A methionine set among acidic residues is the most distinctive feature of this site, offering a hydrophobic side chain with negative charge on either side. The target is a secreted protein, or possibly one domain of it.

Target sequence: MVTDQPVAVLPPAADGGRRVRIGGRYVGIAYGLLDVAAFVQEAGLQDWDEMDVVQSSLIDWQGGGPEAWGT

Starting design, a 74-residue minibinder with three helices: SRERRRREREMKRLFRRQLRAFDRAARAGGIDEELVRALERAREEARRRFREYGAPQAVIDYLDARLDAVLAMQ

Computed backbone of the complex, before any changes:
Amino acid sequence: MVTDQPVAVLPPAADGGRRVRIGGRYVGIAYGLLDVAAFVQEAGLQDWDEMDVVQSSLIDWQGGGPEAWGT
Amino acid sequence: SRERRRREREMKRLFRRQLRAFDRAARAGGIDEELVRALERAREEARRRFREYGAPQAVIDYLDARLDAVLAMQ
């Protein structure tokens, strides 16, 4: 079985942000939880805020959890 | 259910309030001992209420990590 979460937040990059993919497509760069929330809301998951981003099992946090952003 | 939605809204309000408190402390440009104690008390109260609401451990872990980061900058 391939476990495939629909949202991926890539490790923090040197530019201070984290690339975000939804459904395998690159959707942009997030610089905080609210940016991630905006991307998932644009993809159809309404009424998300920071808590939803932190708690959701739909998000694969790569290379650092939801607390890990650029320096 | 209506009860589940109410609990979710209450958890979100508490979460947001806690983040605002951490942001204010981080922006203060120096955290005195009284503010540290107040932040620690607020965190413990929030943890208690999150557990009562049945919040996922990830929420509690995140808030703990945020407070630790704020205090480590002192």
């Amino acid at each position: 079985m391939v476990t495939d979460q629909p949202v991926a937040v890539l490790p923090p990059a040197a530019d201070g942000g984290r690339r975000v993919r939804i459904g395998g497509r690159y959707v942009g760069i997030a610089y905080g939880l609210l940016d991630v929330a905006a991307f998932v809301q644009e993809a159809g998951l309404q009424d998300w805020d920071e808590m939803d981003v932190v708690q959701s099992s739909l998000i694969d946090w790569q290379g650092g959890g939801p607390e890990a952003w650029g320096t | 259910s209506r009860e589940r939605r109410r609990r979710e809204r209450e958890m979100k309000r508490l979460f947001r309030r806690q983040l605002r408190a951490f942001d204010r402390a981080a922006r203060a440009g120096g955290i005195d001992e009284e503010l540290v104690r107040a932040l620690e008390r607020a965190r413990e109260e929030a943890r208690r209420r999150f557990r009562e609401y049945g919040a996922p451990q990830a929420v509690i872990d995140y808030l703990d990590a945020r407070l630790d980061a704020v205090l480590a900058m002192q």

That methionine is the target's Met51, which lies in a helix and is flanked by Asp49, Glu50 and Asp52. The binder's first helix meets this stretch, while its third helix touches Met51 and extends to the target's Leu33, Val54, Pro66 and Glu67. All structures here are predicted, and each effect comes from comparing computed interface scores, with nothing measured.

## Phe15 to Tyr

The first mutant adds a hydroxyl to the binder's Phe15, which rests against the target's Glu50 and Met51 from helix 1. It is about level with the starting design by the score, and is not adopted. No reliable binding arrangement emerges, so any tolerance for tyrosine is tentative.

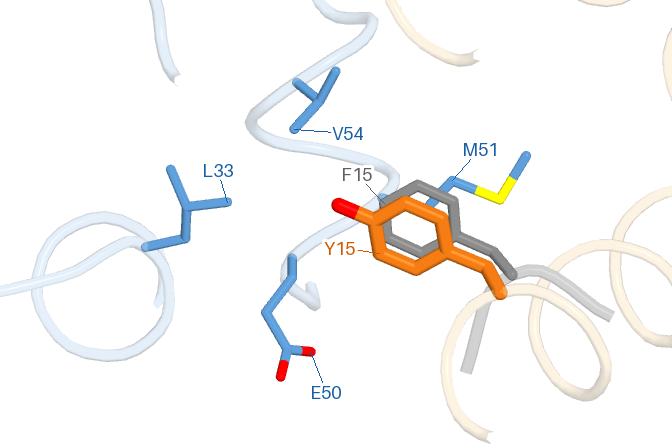
Phe15 to Tyr, with the old side chain in gray, the new one in orange, and the target's Leu33, Glu50, Met51 and Val54 in blue. These views use one predicted model apiece and draw its polar contacts as dashes; the text goes by what most predictions agree on, which may be fewer bonds.

## Val59 to Lys

In the binder's helix 3, Val59 touches the target's Met51. Replacing it with lysine is computed to be unfavorable. The mutant cannot be placed with confidence, but a long, charged side chain is probably a poor neighbor for the nonpolar methionine.

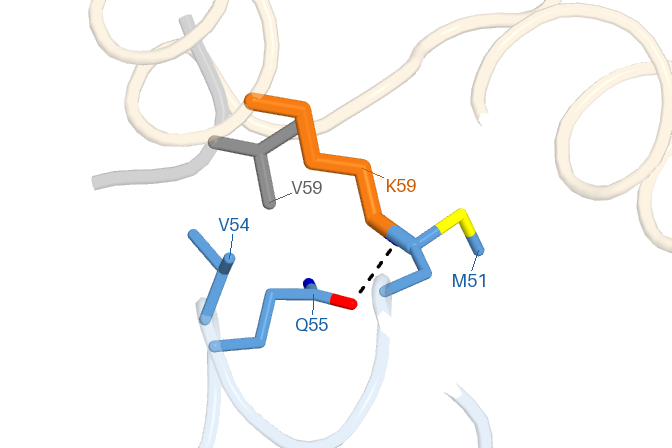
Val59 to Lys, beside the target's Met51, Val54 and Gln55.

## Tyr62 to Pro

Proline replaces the binder's Tyr62, which spans the target's Leu33, Val54, Pro66 and Glu67 from helix 3. The mutant underperforms the starting design in silico. Its contacts are uncertain. Losing the broad ring is a likely cause, and proline may also distort the helix.

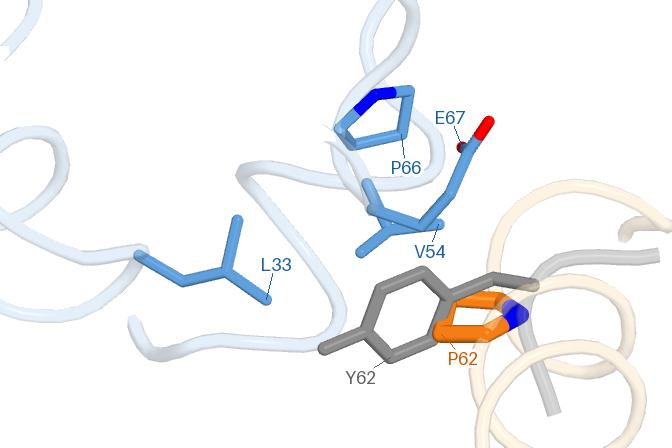
Tyr62 to Pro, laid onto the earlier design's pose, with the target's Leu33, Val54, Pro66 and Glu67.

## Leu19 to Val

This substitution shortens the binder's Leu19, a helix 1 residue lying against the target's Glu50. The mutant is far superior by the score and becomes the running best. Val19 only grazes the target's Leu33. Elsewhere, the binder's Arg66 now lies along the target's Glu67 and hydrogen bonds to its backbone, and the binder's Glu8 is no longer near the like charge of the target's Asp52. The smaller side chain may let the whole binder settle more comfortably.

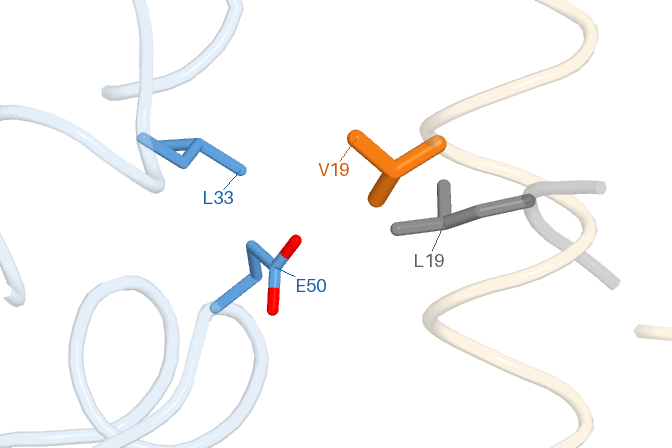
Leu19 to Val, with the target's Leu33 and Glu50.

## Phe15 to Leu

With Val19 in place, the binder's Phe15 contacts the target's Val54 as well as Glu50 and Met51. Changing it to leucine is computed to be strongly unfavorable. The prediction leaves the binder's placement in doubt. Since tyrosine made little difference earlier, the position seems to need an aromatic ring's breadth.

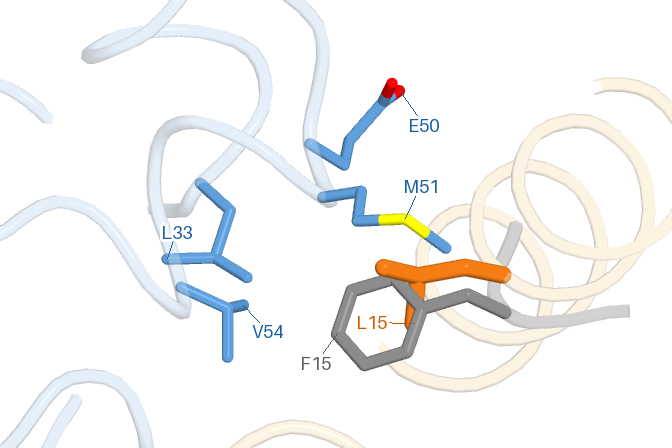
Phe15 to Leu, among the target's Leu33, Glu50, Met51 and Val54.

## Arg66 to Tyr

Tyrosine takes the place of the binder's Arg66, the helix 3 residue that touches the target's Glu67 and bonds to its backbone. In silico, this mutant underperforms by a wide margin. No dependable complex is predicted. A rigid, neutral ring probably cannot match arginine's reach and positive charge beside a glutamate.

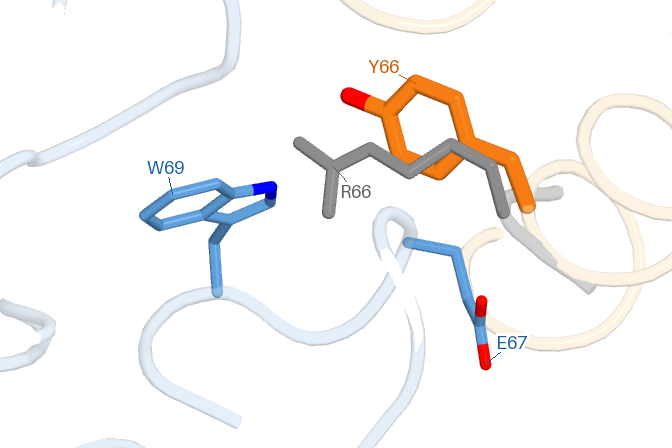
Arg66 to Tyr, near the target's Glu67 and Trp69.

## Lys12 to Tyr

The binder's Lys12, in helix 1, leans on the target's Asp49 and Met51 and forms salt bridges with Asp49 and Asp52. With tyrosine there, the design is far inferior by the score. The new contacts cannot be trusted, but tyrosine has no positive charge to offer the aspartates, which plausibly explains the loss.

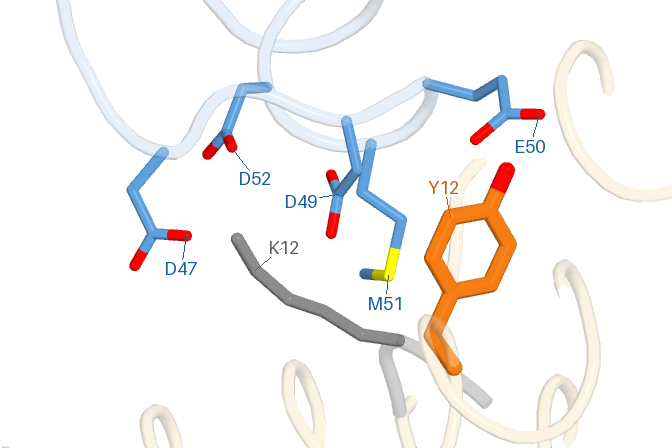
Lys12 to Tyr, facing the target's Asp47, Asp49, Glu50, Met51 and Asp52.

## Leu35 to Glu

The binder's Leu35 sits in helix 2 and makes no consistent contact with the target. The glutamate mutant outperforms the running best in silico, and the substitution is carried forward with Val19. Glu35 also stays off the target, although the binder's Phe50, in the same helix, now reaches the target's Met51. A small shift of helix 2 is possible, but the contacts do not reveal how it would arise.

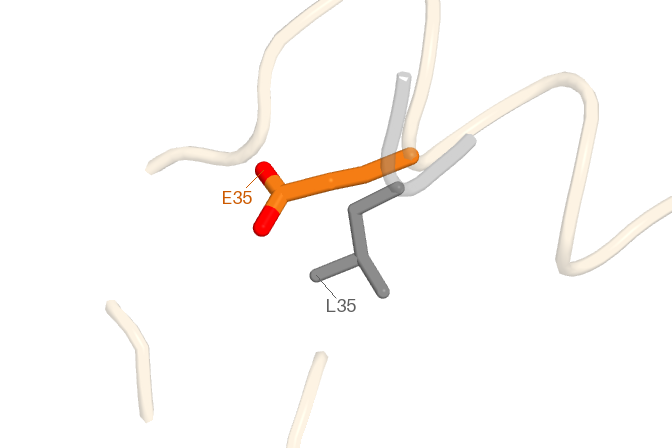
Leu35 to Glu, with no target residue close enough to draw.

## Ile31 to Leu

Ile31, in a binder loop with no lasting target contact, changes to its isomer leucine. The substitution is computed to be favorable and joins Val19 and Glu35 in the running best. Leu31 remains outside the interface. However, the binder's Phe15, Ala58 and Arg66 gain contact with the target's Leu33, Gln55 and Trp69, respectively, while Arg66 gives up its backbone hydrogen bond. The effect appears indirect, perhaps through how the loop positions the helices.

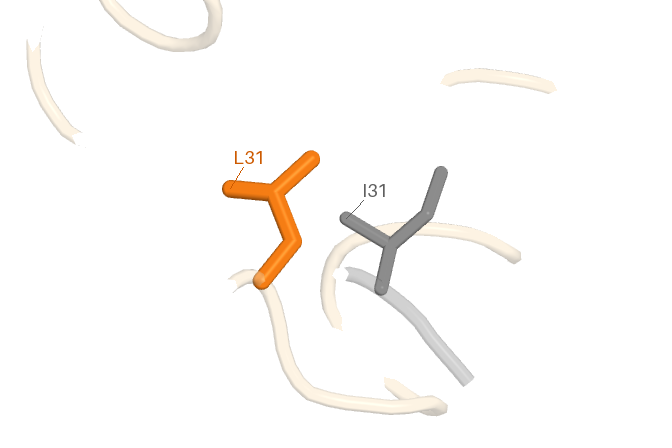
Ile31 to Leu, with no target residue near enough to appear.

## Phe15 to Leu in the new background

The binder's Phe15 now covers the target's Leu33, Glu50, Met51 and Val54, and is again changed to leucine. The score puts this mutant far below the running best. Leu15 retains only Glu50 and Met51, and the binder's Phe50 and Met73 part from the target's Met51 and Thr71, respectively. This supports the inference that leucine is too small to do the ring's job.

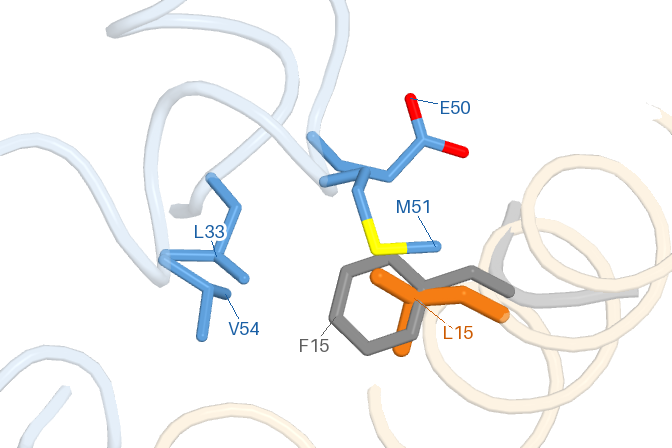
Phe15 to Leu in the new background, with the target's Leu33, Glu50, Met51 and Val54.

## Tyr62 to Gln

Glutamine replaces the binder's Tyr62, which still lies across the target's Leu33, Val54, Pro66 and Glu67. The change is computed to be highly unfavorable, and the binding geometry is unresolved. Glutamine suits helices, so the missing ring is the simplest explanation that covers both this mutant and the proline one.

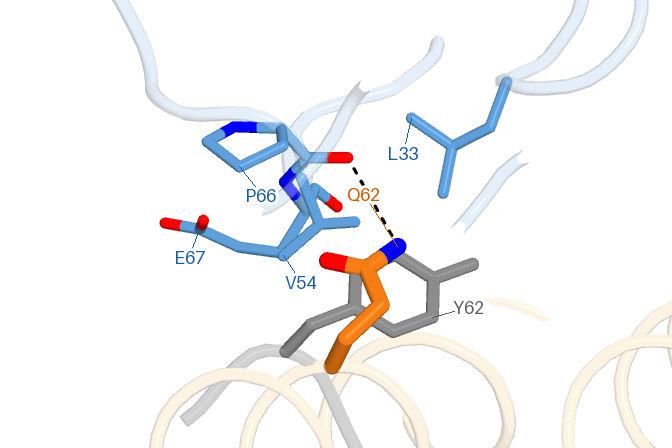
Tyr62 to Gln, beside the target's Leu33, Val54, Pro66 and Glu67.

## Met11 to Leu

From helix 1, the binder's Met11 presses against the target's Met51. The leucine mutant underperforms heavily in silico. Leu11 still touches Met51, but the binder's Phe50 loses that residue and its Ala58 loses the target's Gln55. A branched side chain may fit less easily here than flexible methionine, disturbing the packing around it.

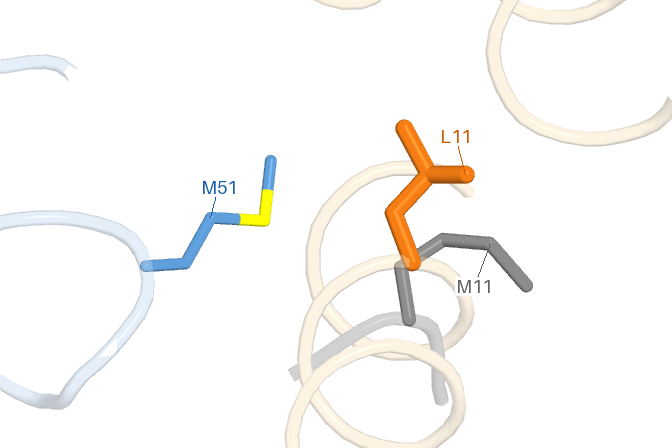
Met11 to Leu, next to the target's Met51.

## Ala26 to Thr

The binder's Ala26, late in helix 1, just brushes the target's Thr71. Threonine at this position is much inferior by the score. Thr26 finds no stable partner, and the binder's Phe15 and Val19 both leave the target's Leu33. The binder's Arg16 trades packing against the target's Glu50 for a salt bridge with Asp49, and its Val59 picks up the target's Gln55. The added bulk seems to displace helix 1.

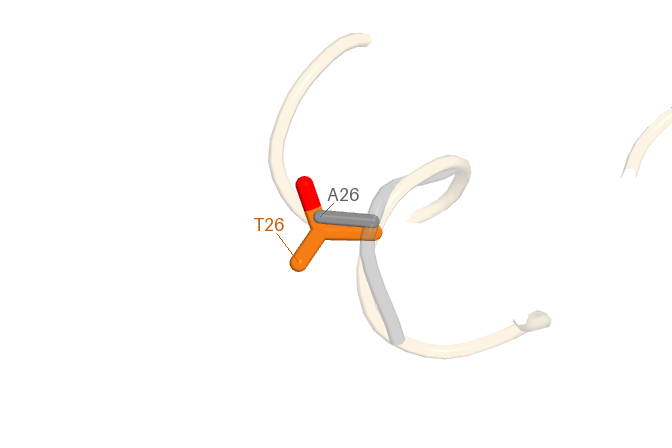
Ala26 to Thr, with the old binder laid onto the new pose and no target residue close enough to draw.

## Arg66 to Gln

In the running best, the binder's Arg66 rests on the target's Glu67 and Trp69. Substituting glutamine is computed to be very unfavorable. Gln66 hardly reaches Glu67, the binder's Phe15 and Val19 lose the target's Leu33, and its Ala58 loses the target's Gln55. Together with the tyrosine result, this suggests a need for arginine's length, its charge, or both.

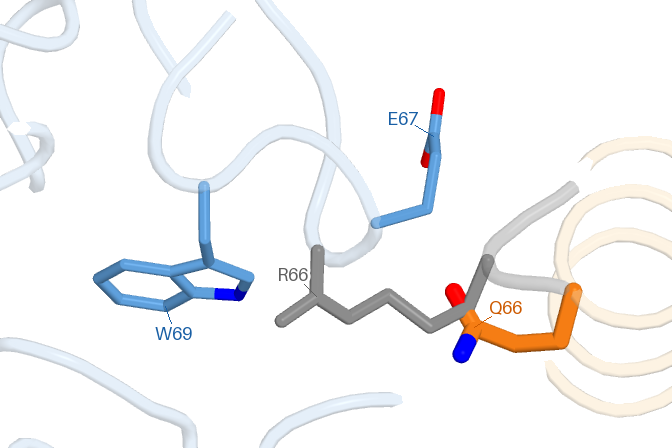
Arg66 to Gln, with the target's Glu67.

## Ala65 to Asn

Asparagine replaces the binder's Ala65, which meets the target's Glu67 from helix 3. The mutant underperforms in silico. Asn65 keeps that contact, and the binder's Arg66 regains its hydrogen bond to the Glu67 backbone. However, the binder's Met11, Phe15 and Ala58 separate from the target's Met51, Leu33 and Gln55, respectively. The lost packing apparently outweighs the recovered bond.

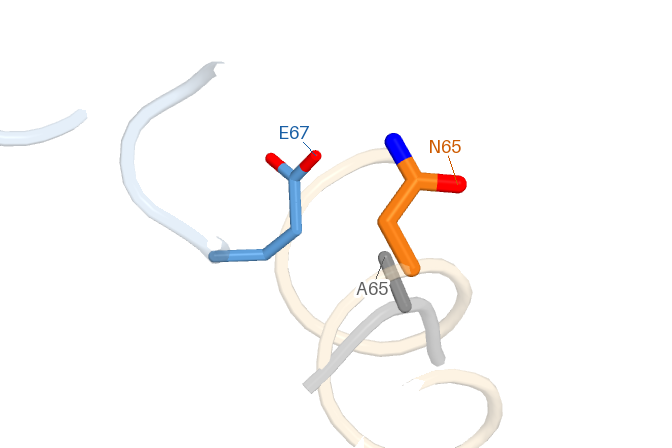
Ala65 to Asn, alongside the target's Glu67.

## Ala26 to Ile

The binder's Ala26, in glancing contact with the target's Thr71, now becomes isoleucine. By the score, the result is far inferior to the running best. Ile26 makes no persistent target contact. The binder's Phe15 leaves the target's Leu33, and its Arg16 loses both packing and salt bridge with the target's Glu50. Polar threonine and nonpolar isoleucine fare alike, which points to size or branching near the backbone as the problem.

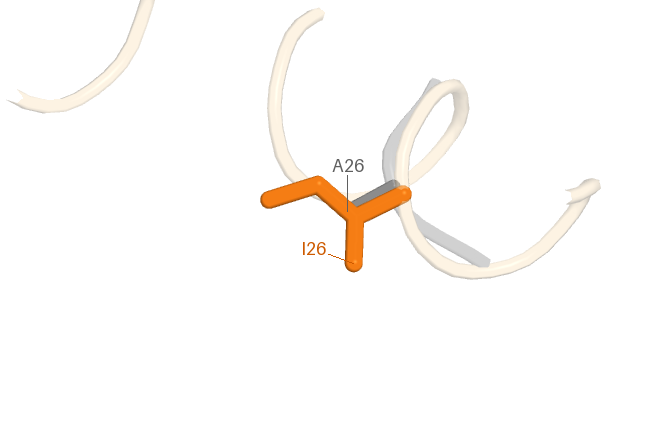
Ala26 to Ile, with the old binder laid onto the new pose and no target residue near enough to show.

## Arg16 to His

In helix 1, the binder's Arg16 lies against the target's Glu50 and forms a salt bridge with it. The histidine mutant underperforms sharply in silico. His16 touches Glu50 without the salt bridge. The binder's Phe15 loses the target's Leu33 and Val54, and its Val19 also loses Leu33, although its Val59 gains the target's Gln55. Shorter and mostly neutral, histidine probably holds this helix in place less well.

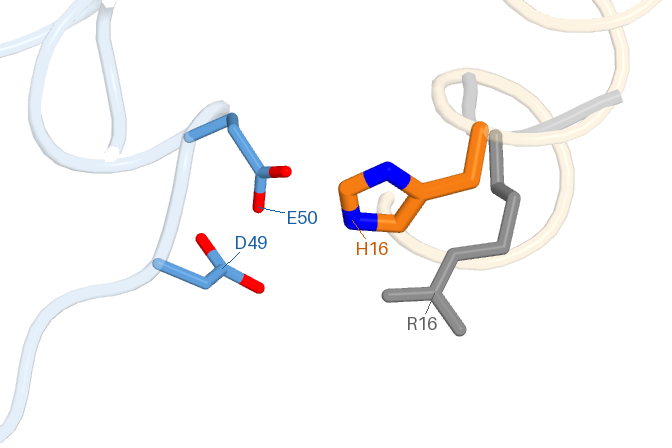
Arg16 to His, with the old binder laid onto the new pose, near the target's Asp49 and Glu50.

## What this target wants

The best design overall carries Leu19 to Val, Ile31 to Leu and Leu35 to Glu. It far outperforms the starting design in silico, and its interface is predicted with confidence.

Final sequence: SRERRRREREMKRLFRRQVRAFDRAARAGGLDEEEVRALERAREEARRRFREYGAPQAVIDYLDARLDAVLAMQ

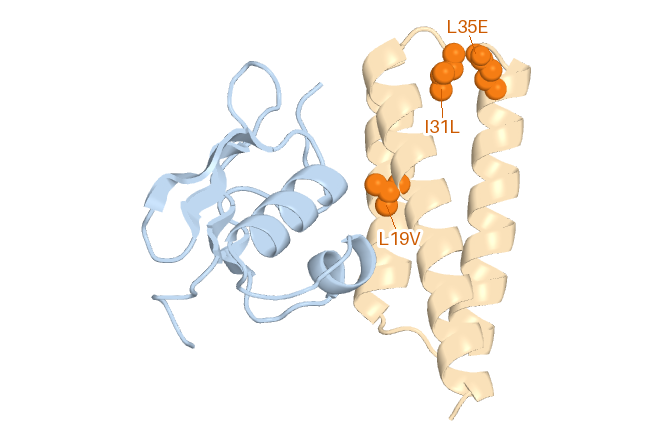
The whole final complex, with the target in pale blue, the binder in pale orange, and the side chains that differ from the start as orange spheres.

The predictions favor a binder that surrounds the target's Met51 with nonpolar side chains, here Met11, Phe15, Phe50 and Val59. They favor aromatic rings at binder positions 15 and 62, both reaching the target's Leu33 and Val54, and methionine over leucine at position 11.

Around this core, long, positively charged side chains are preferred. The binder's Lys12 pairs with the target's Asp49 and Asp52, its Arg16 pairs with the target's Glu50, and its Arg66 lies against the target's Glu67 and Trp69.

Modest size is favored at the edges, with valine at binder position 19 and alanine at 26 and 65. The binder's Leu31 and Glu35 help without steady target contact, so positions outside the interface also deserve attention. The predictions argue against removing either central ring, neutralizing the basic contacts, placing lysine at position 59, or enlarging the alanines at 26 and 65.